# A helical minibinder for a Fis-like DNA-binding protein

A lone tyrosine stands out in the binding site of the putative Fis-like DNA-binding protein from Pseudomonadota. It lies on a largely helical surface where leucines, valines and isoleucines are flanked by polar and charged side chains. Every structure and outcome described here is computed, and none is measured.

Target sequence: MSVQDIQNPDQKDNNHGTTTTQEISQLSHAVKHSIRRYLYELDGAHPNDMYELVLRQVEQPLFEAILEHTKGNQSRAAELLGLNRGTLRKKLRSYNLHK

Starting binder, 77 residues: SSEEEQEKLLRKMRRIIRNAKRAAKRAKREGDPKATFLILLRAIATAAIAALTASPKTSRKIVKLVLDAIEEVENEQ

In silico complex, binder last:
Amino acid sequence: MSVQDIQNPDQKDNNHGTTTTQEISQLSHAVKHSIRRYLYELDGAHPNDMYELVLRQVEQPLFEAILEHTKGNQSRAAELLGLNRGTLRKKLRSYNLHK
Amino acid sequence: SSEEEQEKLLRKMRRIIRNAKRAAKRAKREGDPKATFLILLRAIATAAIAALTASPKTSRKIVKLVLDAIEEVENEQ
Repeated sequence: MSVQDIQNPDQKDNNHGTTTTQEISQLSHAVKHSIRRYLYELDGAHPNDMYELVLRQVEQPLFEAILEHTKGNQSRAAELLGLNRGTLRKKLRSYNLHK
Repeated sequence: SSEEEQEKLLRKMRRIIRNAKRAAKRAKREGDPKATFLILLRAIATAAIAALTASPKTSRKIVKLVLDAIEEVENEQ
């Protein structure tokens, strides 16, 4: 699968909601493509902590966007994220997004 | 305005994705596939989050920015 395939999803017919669904699908395929590429570059070596590596790349921009939305209010951010306030503070500290 | 907010979001995304592309190209030139992967993955995640709150037109532009950046990094020597 190439980046070109990601940009042209296999959507033959006109259907409602395809614009947003297409973009989400393209980004999902980009994640899969990037993971496949990384594993290929490792040439058979087994990465450790793959789940945590991937999770951190998603969490950081998520927390940044939520904090922007709540204007830095961590209690409201925790509510929106469905996380315990203590848990959120710990994660924010790990990303240096606390203060 | 809503249109002004969309343009501001798009300007922010252009800057973020441009910076990610440059960093990923550098990591690839240095032979660091882990850094290359993590930088691109974060750019994809950032684009996904922005696209969820953007208008359909703005979302299409954001997605194109990140997909083009990935292709350019993969073509880096």

The binder has three helices, of which the second and third supply most of the interface. Each mutant is made from the best design so far and compared with it.

## 1. K34D

As long as K34D is included, the binder is predicted to underperform the starting design. Lys34, in binder helix 2, lies against the target's Tyr38 and Leu53. Aspartate hydrogen-bonds to that tyrosine but gives up the packing, which suggests that lysine's long hydrocarbon stem is worth more than the new bond. Lys34 stays.

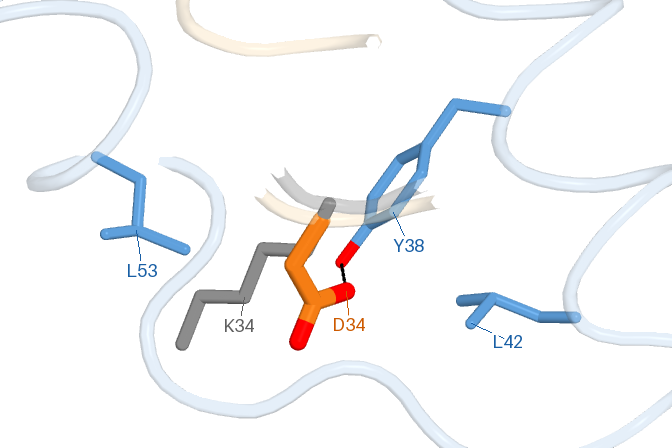
K34D, with the old side chain in gray, the new one in orange, and target residues Tyr38, Leu42 and Leu53 in blue. In every panel, a dashed line is a polar contact in that particular model; some don't hold up in repeat predictions, and the text doesn't count them.

## 2. L41F and R42I

Evaluated together, L41F and R42I greatly hurt predicted binding. In helix 2, Leu41 sits among the target's Val31, Val54 and Gln57, while Arg42 rests on the target's Gln57 and Pro61. The mutant cannot be placed reliably on the target, so its contacts are unknown. The ring may crowd a snug site, or isoleucine may lack arginine's reach. Both are dropped.

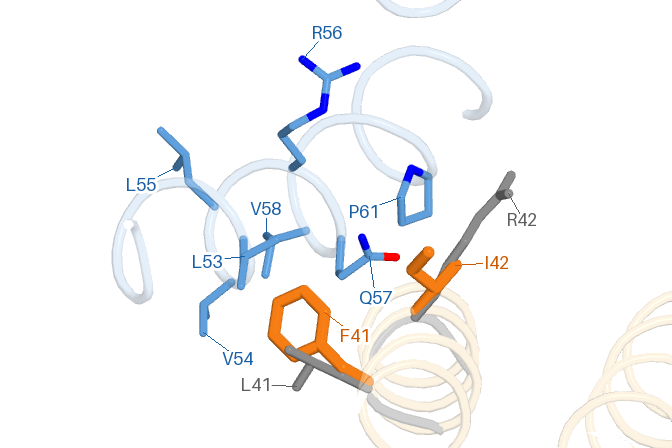
L41F and R42I, laid onto the earlier design's pose, near target residues Val54, Gln57, Val58 and Pro61.

## 3. V66L

The predicted binding outlook for V66L is negative. Val66, in binder helix 3, only grazes the target's Leu27, and the larger leucine does no more. The contacts do not explain the decline, and valine is retained.

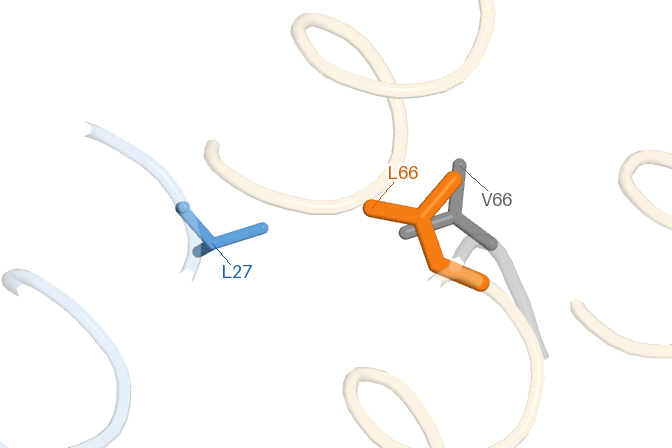
V66L beside target residue Leu27.

## 4. E74W

E74W is expected to make the binder less potent than the starting design. Glu74, late in helix 3, touches and hydrogen-bonds to the target's His33. Tryptophan instead bonds to the target's Ser34 and meets its Arg37 through packing and a backbone hydrogen bond. The binder's Ser59 and Arg60 also gain hydrogen bonds to the target's Glu23. These gains apparently fail to offset the lost histidine contact or the added bulk, and Glu74 stays.

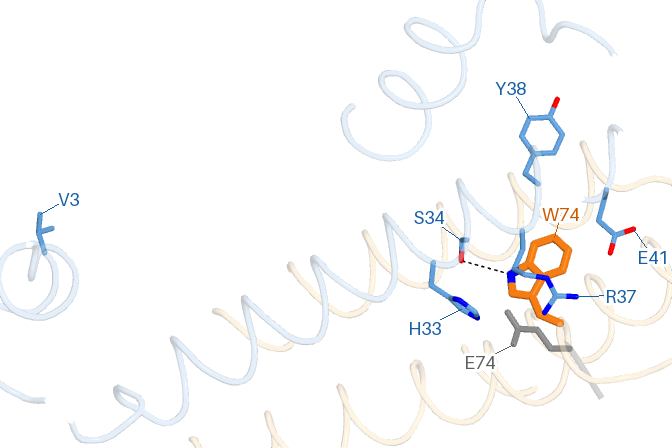
E74W with target residues including His33, Ser34 and Arg37.

## 5. I44L and E74V

With I44L and E74V included, the binder is predicted to fall far behind the starting design. Ile44, in helix 2, spans the target's Leu27, Ala30 and Val31, whereas leucine misses Leu27. Valine at binder position 74 trades the hydrogen bond to the target's His33 for packing against its Arg37, and the binder's Val63 loses touch with the target's Gln26. Either substitution could be responsible, and neither is kept.

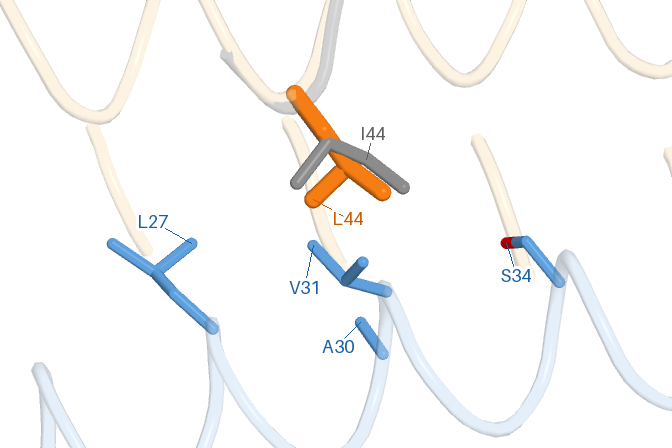
I44L with target residues Leu27, Ala30, Val31 and Ser34.

## 6. I44V

Evaluated alone, I44V sharply weakens predicted binding. Valine still reaches the target's Leu27 but no longer meets Ala30 or Val31. It is only one carbon smaller than isoleucine, so this hydrophobic patch seems to demand a close fit. Ile44 stays.

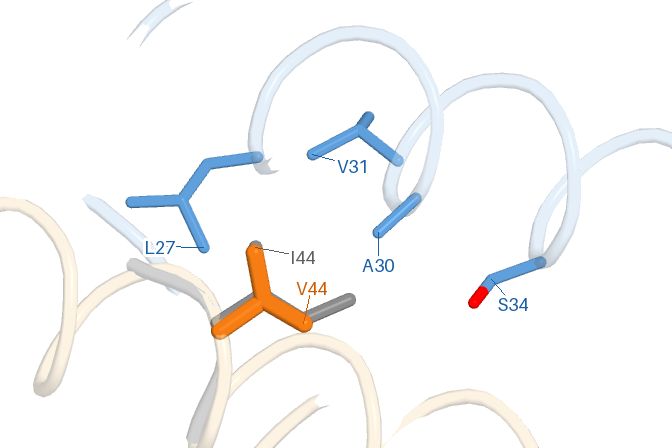
I44V with target residues Leu27, Ala30, Val31 and Ser34.

## 7. T53F and P56H

For T53F with P56H, the computed binding outlook is positive. Position 53, in binder helix 2, makes no lasting target contact as either threonine or phenylalanine. Early in helix 3, histidine rests on the target's Thr19, as proline does. The contacts therefore leave the gain unexplained, and neither substitution can be credited alone. Both are carried forward.

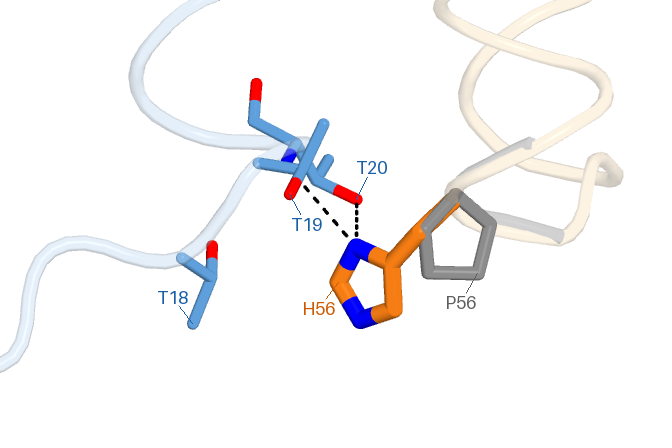
P56H beside target residues Thr18, Thr19 and Thr20.

## 8. H56D and V66E

H56D and V66E are predicted to leave the binder less potent than the best design so far. Aspartate preserves the contact with the target's Thr19, and glutamate presses against the target's Leu27, which valine only brushes. Placing a carboxylate against a hydrocarbon may carry a desolvation cost, although losing the histidine could also matter. The pair is discarded.

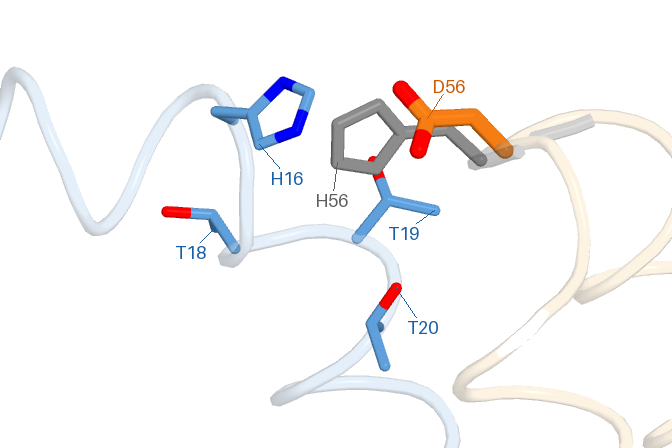
H56D with target residues His16, Thr18, Thr19 and Thr20.

## 9. L38A and I49F

With L38A and I49F in place, predicted binding closely tracks the best design so far. Both lie in helix 2. Alanine keeps contact with the target's Gln57 but loses its Leu53, while phenylalanine adds the target's Val58 to the existing Pro61 and Leu62 contacts. The binder's Pro33 and Phe37 gain contact with the target's Tyr38 and Leu53, respectively, and its Lys34 forms a salt bridge with the target's Asp49. Gains and losses may cancel, and neither substitution is adopted.

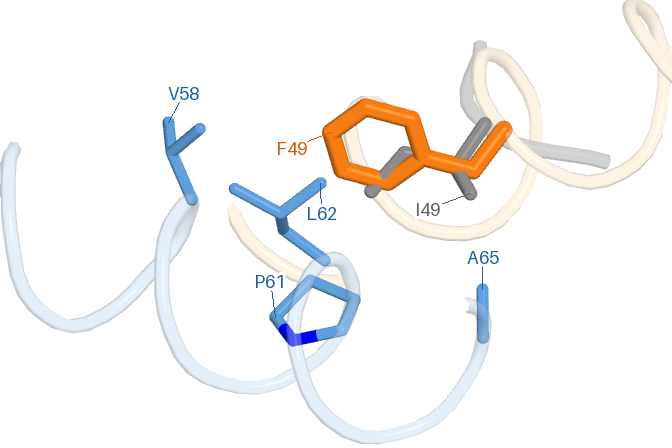
I49F with target residues Val58, Pro61, Leu62 and Ala65.

## 10. A48F

On evaluation, A48F neither helps nor hurts modelled binding. Ala48, in helix 2, hardly reaches the target's Leu27. Phenylalanine covers both that residue and the target's Ile24, but the binder's Ile44 loses its own hold on Leu27. The ring seems to replace existing packing as much as add to it, and alanine remains.

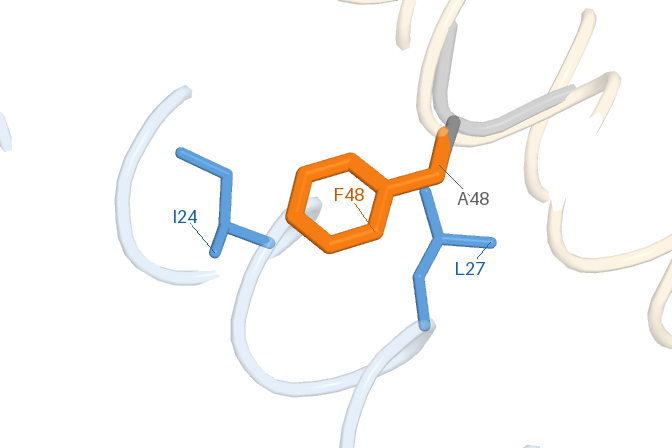
A48F beside target residues Ile24 and Leu27.

## 11. R42E and E71I

The predicted outlook for R42E with E71I is strongly negative. In the best design so far, Arg42 hydrogen-bonds to the target's Gln57 and Gln60, whereas the shorter glutamate merely skims Gln57. In helix 3, isoleucine reaches the target's Val3, where Glu71 now has no regular partner, and Glu74 loses contact with the target's Arg37. Losing arginine's hydrogen bonds is a plausible cause, though it is not tested alone. Both substitutions are dropped.

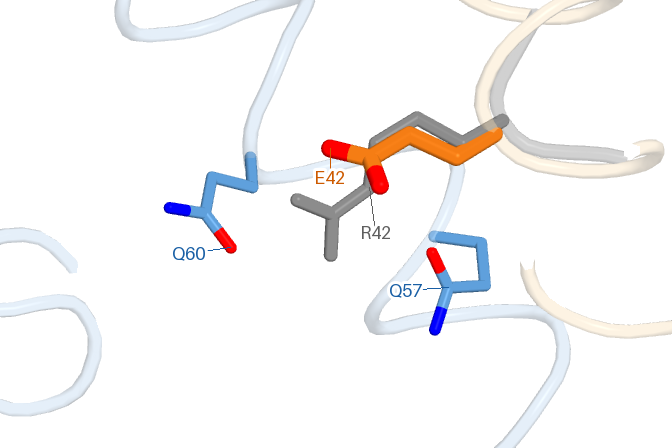
R42E with target residues Gln57 and Gln60.

## 12. I44Y and T46L

I44Y and T46L are expected to make the binder far less potent. Before the change, Ile44 fits against the target's Leu27, Ala30 and Val31, and Thr46, also in helix 2, scarcely meets the target's Pro61. No dependable bound arrangement emerges for the mutant. Tyrosine may be too bulky for a patch that seems sensitive to shape, but the leucine could contribute. Neither is kept.

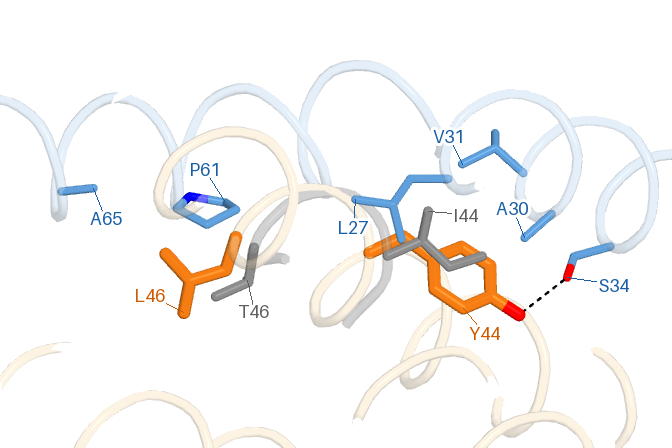
I44Y and T46L, laid onto the earlier design's pose, near target residues Leu27, Ala30, Val31 and Pro61.

## 13. K12E and S59T

As long as it carries K12E and S59T, the binder is predicted to trail the best design so far by a wide margin. Lys12, in helix 1, forms a salt bridge with the target's Glu68, and glutamate puts like charges together instead. In helix 3, threonine meets the target's Glu23 just as Ser59 does, while Glu74 loses contact with the target's Arg37. Charge repulsion is the likelier explanation, and the pair is rejected.

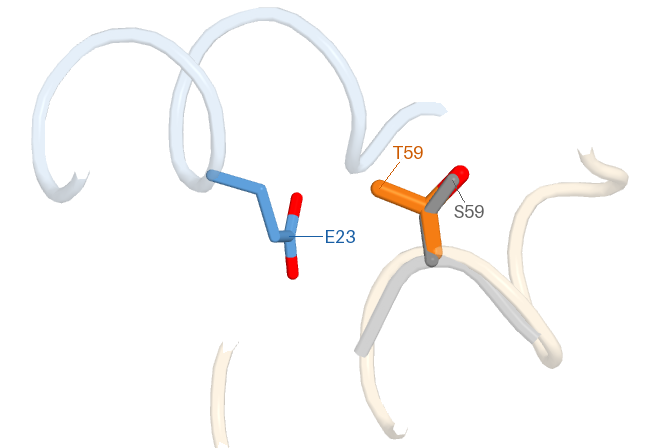
S59T beside target residue Glu23.

## 14. L38R and I70K

Evaluated as a pair, L38R and I70K help predicted binding. Arginine preserves leucine's packing against the target's Leu53 and Gln57. In helix 3, lysine settles onto the target's Ala30, which Ile70 only grazes, and hydrogen-bonds to its His33. Such long side chains may suit these sites by combining a nonpolar stem with a polar tip.

Elsewhere, the binder's Lys34 gains a salt bridge to the target's Asp49, Phe37 reaches the target's Leu53, and Arg42 bonds to the backbone of the target's Gln57. The binder's Ile44 and Val63 lose the target's Val31 and Gln26, respectively. The credit cannot be divided, and both substitutions are carried forward.

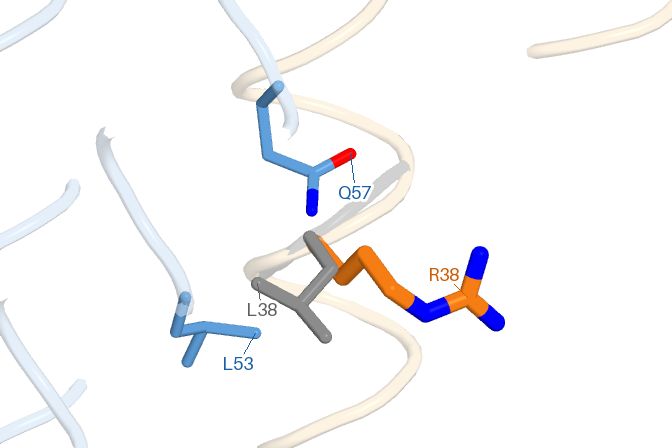
L38R with target residues Leu53 and Gln57.

## 15. K34V

The modelled binding outlook for K34V is negative. Valine still touches the target's Tyr38 but loses its Leu53 and the salt bridge to Asp49, in a target loop. As with aspartate at this position, a short side chain without positive charge appears unable to replace lysine, which stays.

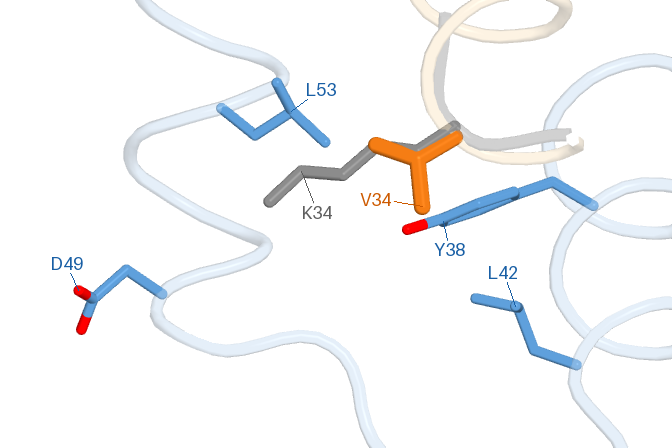
K34V with target residues Tyr38, Leu42, Asp49 and Leu53.

## 16. A51L

A51L is predicted to make the binder more potent than the best design so far. Ala51, in helix 2, has no consistent target contact, whereas leucine reaches the target's Glu23, Ile24 and Leu27. The binder's Val63 also regains the target's Gln26. The added packing apparently outweighs the hydrogen bonds lost from the binder's Ser59 and Glu74 to the target's Glu23 and His33. A51L is kept.

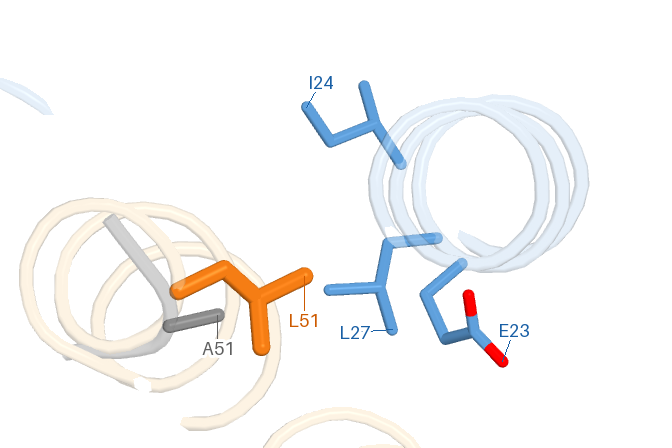
A51L with target residues Glu23, Ile24 and Leu27.

## The resulting design

The best design overall combines L38R, A51L, T53F, P56H and I70K. It is predicted to bind far better than the starting design, with a confidently modelled interface.

Final sequence: SSEEEQEKLLRKMRRIIRNAKRAAKRAKREGDPKATFRILLRAIATAAIALLFASHKTSRKIVKLVLDAKEEVENEQ

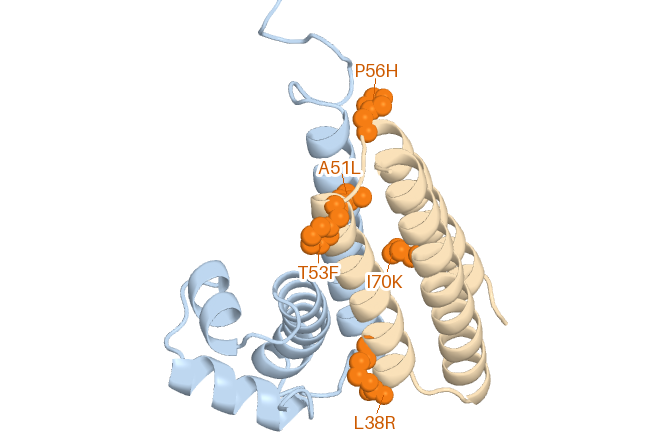
The final complex, with the target in pale blue, the binder in pale orange, and side chains that differ from the start as orange spheres.

## What this target wants from a binder

The predictions favor a closely fitted hydrophobic face on binder helix 2. Its Phe37, Leu41, Ile44, Ala45, Ile49 and Leu51 cover a target surface that includes Ile24, Leu27, Val31, Tyr38, Val54, Val58 and Leu62. Isoleucine is the preferred residue among those tried at binder position 44. Extra bulk pays at position 51, but brings no gain at 48, where it seems to displace a neighbor.

Around this face, the predictions favor long, positively charged binder side chains. Lys12 and Lys34 pair with the target's Glu68 and Asp49, Arg42 bonds to the target's Gln57 and Gln60, and Lys70 bonds to its His33. The evidence for the binder's Arg38 and Lys70 applies only to the pair, as does that for its Phe53 and His56.

On the binder, the predictions argue against shortening Lys34 or Ile44, and against leucine at 66 or tryptophan at 74. Acidic residues at 12, 42, 56 or 66 and aromatic rings at 41 or 44 also look best avoided, though each is tested only alongside another substitution.